Biochemist: A binder to the thioredoxin domain of human MAGT1 faces a site that mixes greasy side chains with charged ones and exposed backbone. How do you cover the nonpolar parts without stranding the polar groups?

The target sequence is: WTNKRPVIRMNGDKFRRLVKAPPRNYSVIVMFTALQLHRQCVVCKQADEEFQILANSWRYSSAFTNRIFFAMVDFDEGSDVFQMLNMNSAPTFINFPAKGKPKRGDTYELQVRGFSAEQIARWIADRTD

The starting nanobody is: EVQLVESGGGLVQPGRSLTLSCAASGFTLGDDWTGWYRQAPGKQRELVAAIEGSSTDYADSVKGRFTISRDNAKNSIYLQMNSLRPEDTALYYCARAVSEPDGGMQFYWGQGTQVTVSS

Predicted complex (target, then binder):
């Protein structure tokens, strides 16, 4: 029960406790999504599949997995976070750096770059170096 | 142009009632998800009430006192707030979430209307 989950599922309380609350010595890449079936967000499903691939690969790569965590917040479990962040669309990927607030490049430009695991990984490498 | 404009906030005494309105323009509400959020000073934002189709959902703290409704003829969402308490003091936001066939989910947020419950 504790030996899985490359991507941590968070509601609003968990997001505030683990991502917003200082101090932190790690970054969190968060996918904001809406996966409930009736919402028919096909792009959300596709992005979730790629994000799972990415998180699994990153944990076994040469990068330090203990400095970067992967999480997801679903609209139907954490809509208060969506409102707090003034979220305009889903899926959206945001890097929450260990120090300070996310800056302009910390939001992944999905409409421009697509949602393949490789493109997201390149973006993360740029944000963490 | 898609807009959500809240109105109906104000100062009221405890135990009184207030109706918030959220007027939609640039789109037809239909059966899409719409809801009301609030944020009190020093508190976390919380979803107060939501309506999608015929389904409604409420925060435990407002169940039995607040009622969300939709009037598609007026393209508006309402929040009827009865038996108001000082802890209902907050900035209240209207919101909409809609699925797009080609792009995922789109969210729209209003500017907020202040409700103050005080003696």

Structural biologist: The starting design uses its CDR3 loop for both packing and backbone hydrogen bonds, helped by CDR1, CDR2 and the framework. All structures and binding effects here are computed predictions, not measurements. Numbering runs sequentially along each chain, without an antibody scheme.

Biochemist: Does M105L, in CDR3, strengthen or weaken the complex?

Structural biologist: It is predicted to weaken it greatly. The binder's Met105 lies against the target's Arg39, Cys41 and Ala90, and pairs its backbone with Ala90. With leucine, no reliable binding mode emerges. Both are hydrophobic, so shape may be the problem. The starting design stays.

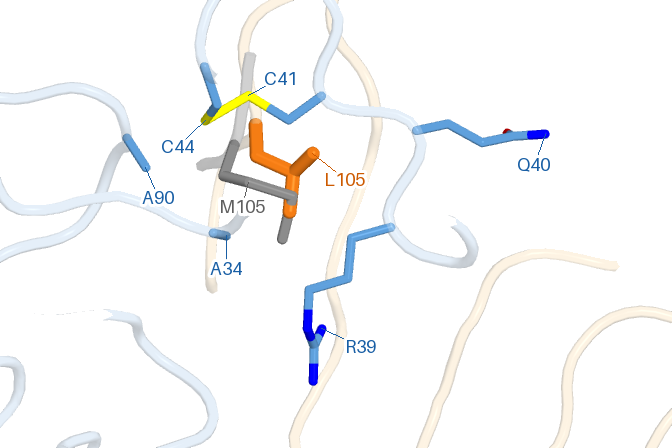
M105L near the target's Arg39, Cys41 and Ala90, with the old side chain gray, the new one orange and target residues blue. In every panel, a dashed line is a polar contact in that particular model; the description keeps to bonds found in a majority of the models.

Biochemist: Briefly, how does A97I change binding?

Structural biologist: It severely erodes predicted binding. Ala97 in CDR3 touches the target's Phe75, and the mutant cannot be placed with confidence. There is probably too little room for isoleucine, and alanine stays.

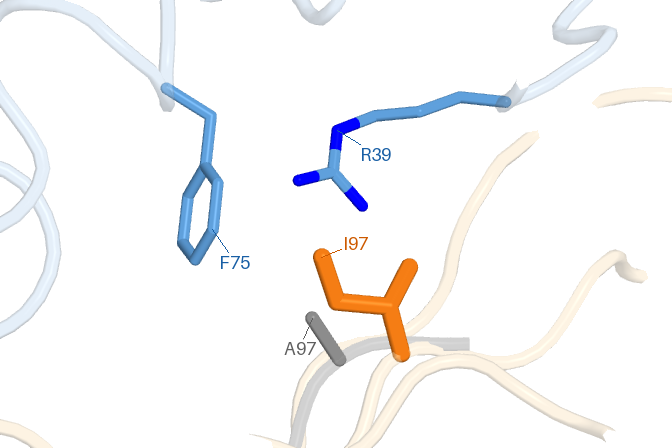
A97I beside the target's Arg39 and Phe75.

Biochemist: Does the G104Y mutant bind more tightly than the starting design?

Structural biologist: Yes, it is predicted to. Gly104 in CDR3 only grazes the target's Cys41, Val43 and Ala90. Tyrosine rests against Val43, Pro91, Leu110 and Gln111, plausibly covering a largely nonpolar patch that glycine leaves open. The binder's Trp33 also gains contact with the target's Arg39. This becomes the best design so far.

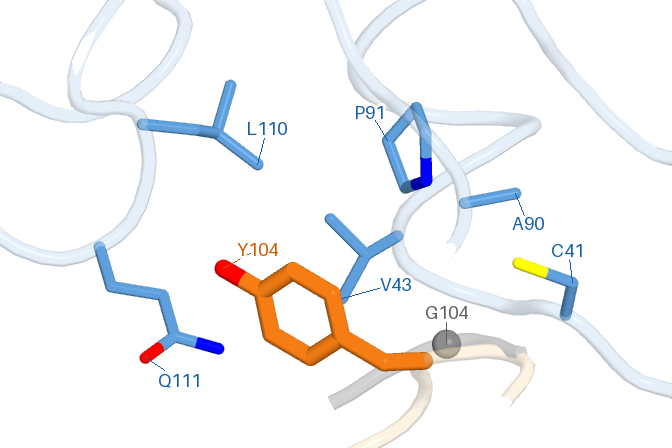
G104Y with the target's Val43, Pro91, Leu110 and Gln111.

Biochemist: What's the verdict on M105F?

Structural biologist: Neutral, with predicted binding about the same. Phenylalanine keeps methionine's contacts and adds the target's Ala34 and Phe75. Elsewhere, some packing shifts, and the binder's Glu52 and Ser99 lose hydrogen bonds to the target's His38 and Arg39, so gains and losses may cancel. Since a ring fits, bulk alone seems not to explain leucine's result. Met105 stays.

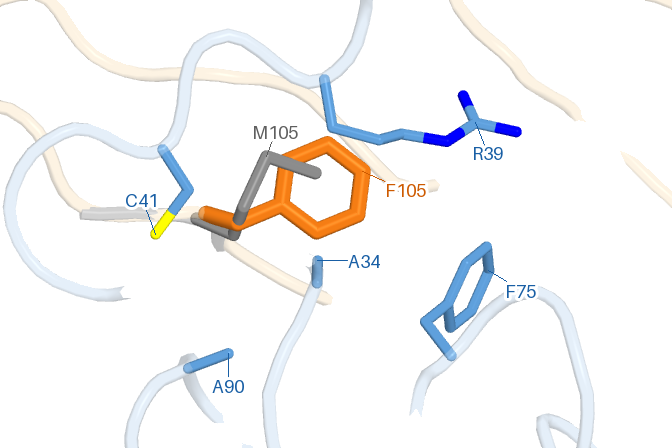
M105F among the target's Ala34, Arg39, Cys41, Phe75 and Ala90.

Biochemist: Does S99K strengthen or weaken the complex?

Structural biologist: It weakens the modelled complex. Ser99 in CDR3 hydrogen-bonds to the backbone of the target's Arg39, whereas lysine just leans on Gln40. Losing that bond, and perhaps bringing positive charge near an arginine, seems to outweigh contacts gained elsewhere. Serine stays.

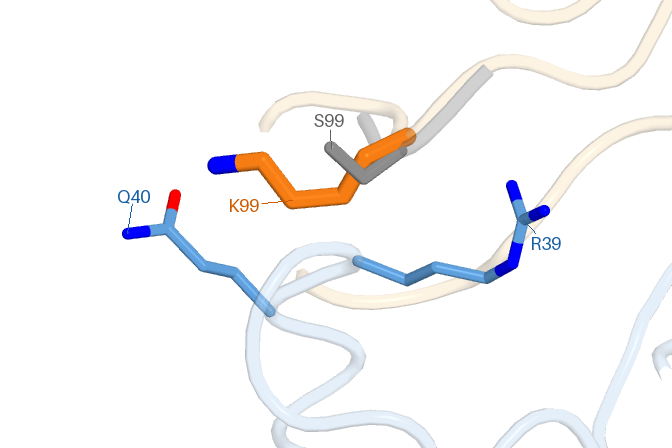
S99K next to the target's Arg39 and Gln40.

Biochemist: What does W33Y do to binding?

Structural biologist: It boosts predicted binding and is carried forward. Trp33 in CDR1 touches the target's Arg39 and Phe75, while tyrosine keeps only Phe75. The binder's Tyr37, Arg45 and Ser99 gain packing against the target's Asp80, Met84 and Gln40, respectively, though its Glu52 loses the bond to His38. The smaller, hydroxyl-bearing ring may let the surfaces settle together better.

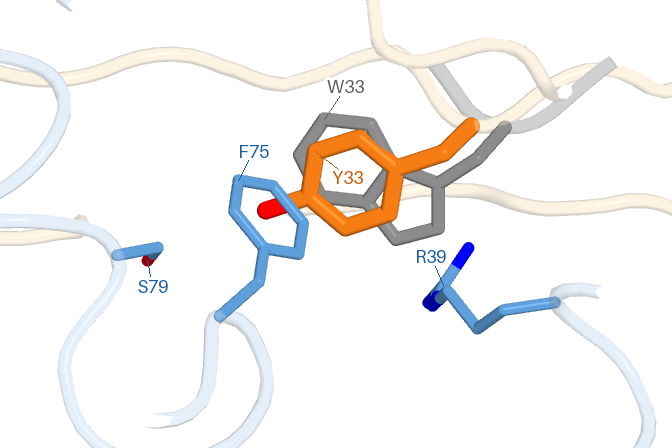
W33Y with the target's Arg39, Phe75 and Ser79.

Biochemist: Does the G103N mutant bind more tightly than the best design so far?

Structural biologist: No, binding is expected to be weaker. Gly103 in CDR3 forms backbone hydrogen bonds with the target's Val42 and Val43. Asparagine keeps them and adds packing against Val42, but the binder's neighbouring Tyr104 loses touch with the target's Leu110 and Gln111. Glycine, which stays, may allow the loop shape that seats that ring.

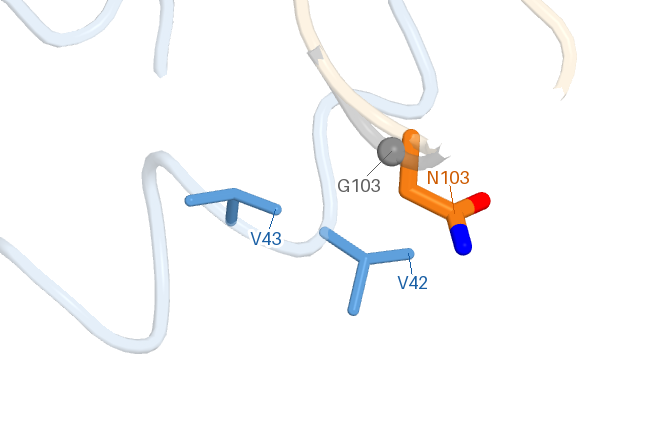
G103N beside the target's Val42 and Val43.

Biochemist: What's the verdict on Y104F?

Structural biologist: Unfavourable, with weaker predicted binding. Phenylalanine touches the same target residues as tyrosine, so local contacts don't explain it. Farther away, contacts rearrange, with the binder's Tyr37 losing its packing against the target's Asp80 and Gln83. The hydroxyl may matter through its reach or polarity, and Tyr104 stays.

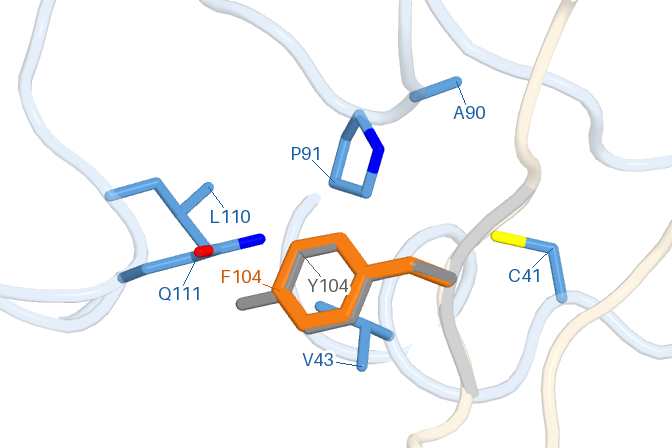
Y104F near the target's Val43, Pro91, Leu110 and Gln111.

Biochemist: Does Y33F strengthen or weaken the complex?

Structural biologist: The prediction is that it weakens it. Phenylalanine still meets the target's Phe75 and adds Arg39, so extra contact is no guarantee of improvement. The hydroxyl seems useful, although no hydrogen bond from it to the target appears. Tyr33 is kept.

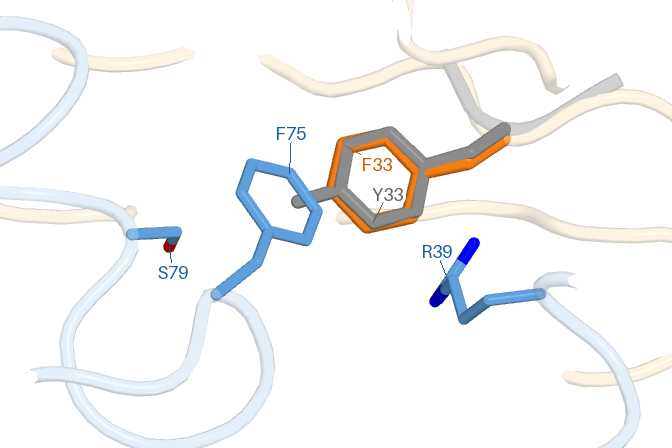
Y33F alongside the target's Arg39, Phe75 and Ser79.

Biochemist: How does Y104I change binding?

Structural biologist: It erodes computed binding. Isoleucine holds on to the target's Val43 but loses Pro91, Leu110 and Gln111, and the binder's Arg45 gives up a hydrogen bond to the target's Gln83. A short, branched side chain apparently cannot span this patch, however greasy it is. The change is dropped.

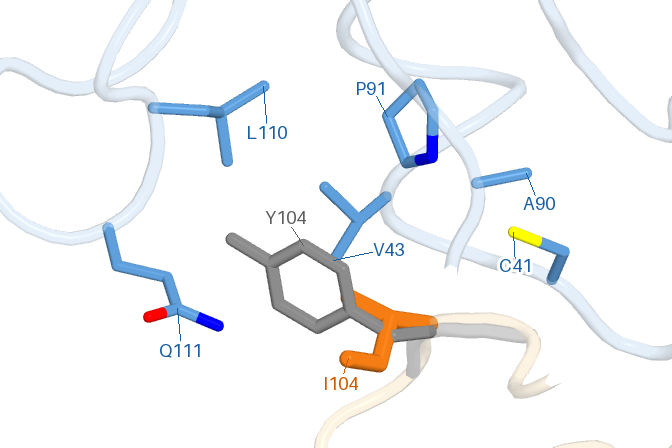
Y104I with the target's Val43, Pro91, Leu110 and Gln111.

Biochemist: Does the F107D mutant bind more tightly than the best design so far?

Structural biologist: No, predicted binding is far weaker. Phe107 in CDR3 nestles among the target's Phe75, Phe82 and Met87 through Ala90, with a backbone hydrogen bond to Asn88. Aspartate leaves no trustworthy arrangement of the complex. It probably both removes central packing and puts a charge where shedding water is costly. Phe107 stays.

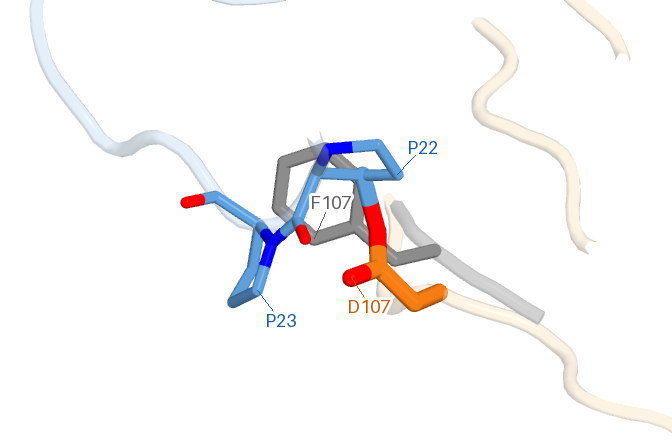
F107D, with the old binder laid onto the new pose and the target's Pro22 and Pro23 drawn.

Biochemist: And the verdict on M105Q?

Structural biologist: Unfavourable, as modelled binding weakens. Glutamine keeps contact with the target's Arg39 and Cys41, preserves the backbone bond to Ala90 and adds Ala34. The binder's Tyr104 trades packing against the target's Leu110 for a hydrogen bond to its backbone. Burying a polar amide may cost more than burying methionine's thioether. Met105 remains.

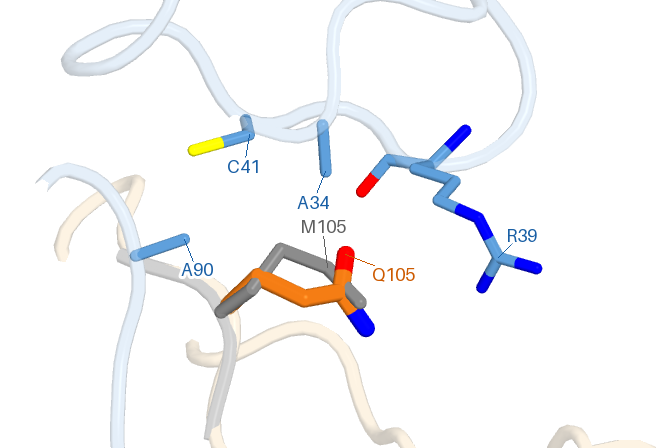
M105Q among the target's Ala34, Arg39, Cys41 and Ala90.

Biochemist: Does Y104W strengthen or weaken the complex?

Structural biologist: It is predicted to strengthen it slightly, making this the best design so far. Tryptophan keeps the target's Val43, Pro91, Leu110 and Gln111 and adds Ala90, while the binder's Ser99 loses contact with the target's Gln40. The broader ring may cover the patch a little better while still offering a polar group.

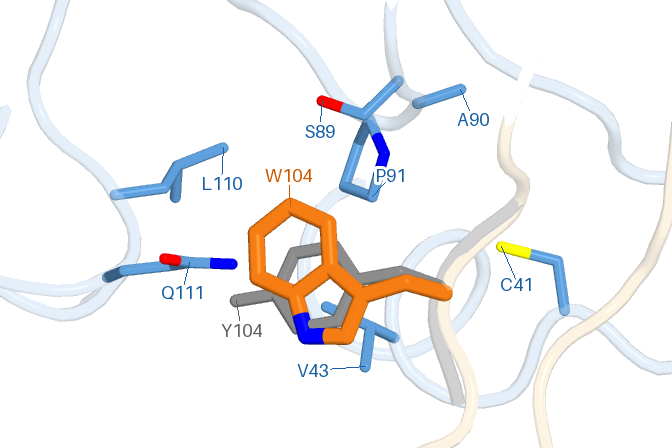
Y104W near the target's Val43, Ala90, Pro91, Leu110 and Gln111.

Biochemist: Briefly, how does Y33W change binding now?

Structural biologist: It erodes predicted binding, so Tyr33 stays. Either ring touches the target's Phe75. With tryptophan, the binder's Tyr37 and Arg45 lose packing against the target's Asp80 and Met84, and Arg45 loses a hydrogen bond to Gln83. New hydrogen bonds from the binder's Gln44 and Glu52 apparently don't compensate. This agrees with the earlier comparison of these rings.

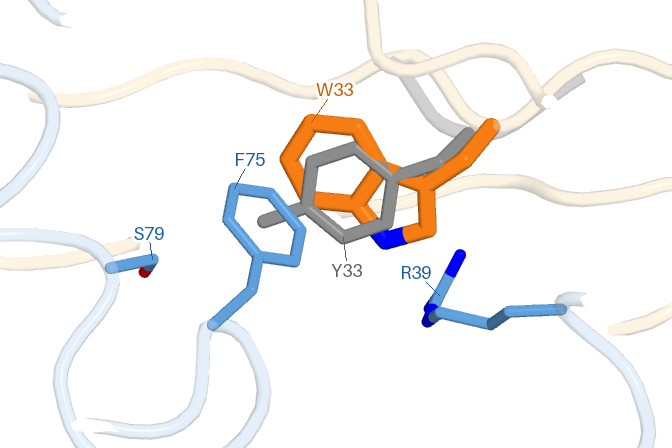
Y33W beside the target's Arg39, Phe75 and Ser79.

Biochemist: Which design comes out best overall?

Structural biologist: The one carrying W33Y/G104W relative to the start. It is predicted to bind far better than the starting nanobody, with a confidently modelled interface.

Its sequence is: EVQLVESGGGLVQPGRSLTLSCAASGFTLGDDYTGWYRQAPGKQRELVAAIEGSSTDYADSVKGRFTISRDNAKNSIYLQMNSLRPEDTALYYCARAVSEPDGWMQFYWGQGTQVTVSS

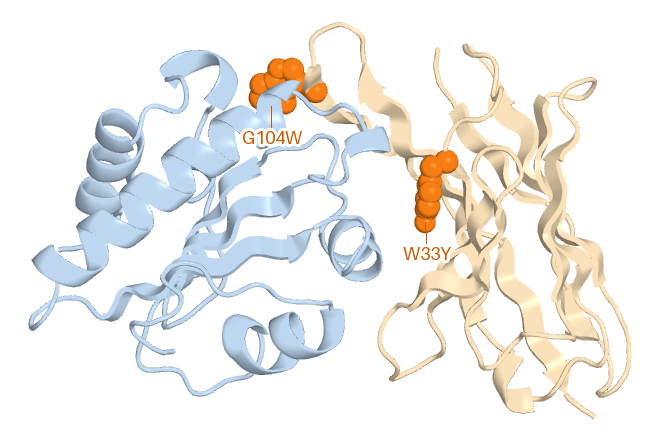
The whole final complex, with the target pale blue, the binder pale orange and the W33Y/G104W side chains as orange spheres.

Biochemist: So what does this target want from a binder?

Structural biologist: The predictions favour a CDR3 that combines backbone pairing with well-fitted nonpolar side chains. The binder's Gly103, Met105 and Phe107 bond to the target's backbone, while Phe107 fills the hydrophobic area by the target's Phe75 and Phe82. Binder position 104 does best with a large aromatic bearing a polar group, tryptophan slightly ahead of tyrosine. Position 105 accepts methionine or phenylalanine, and position 33 prefers tyrosine to tryptophan or phenylalanine.

The binder's framework residues Tyr37, Arg45 and Trp109 gather around the target's Gln83, and its Glu52 forms a salt bridge with the target's Arg39, though no mutant tests these positions.

The predictions also favour keeping the binder's small Ala97, Ser99 and Gly103 over the larger replacements tried. They argue against phenylalanine or isoleucine at 104 and glutamine at 105, and most strongly against isoleucine at 97, leucine at 105 and aspartate at 107.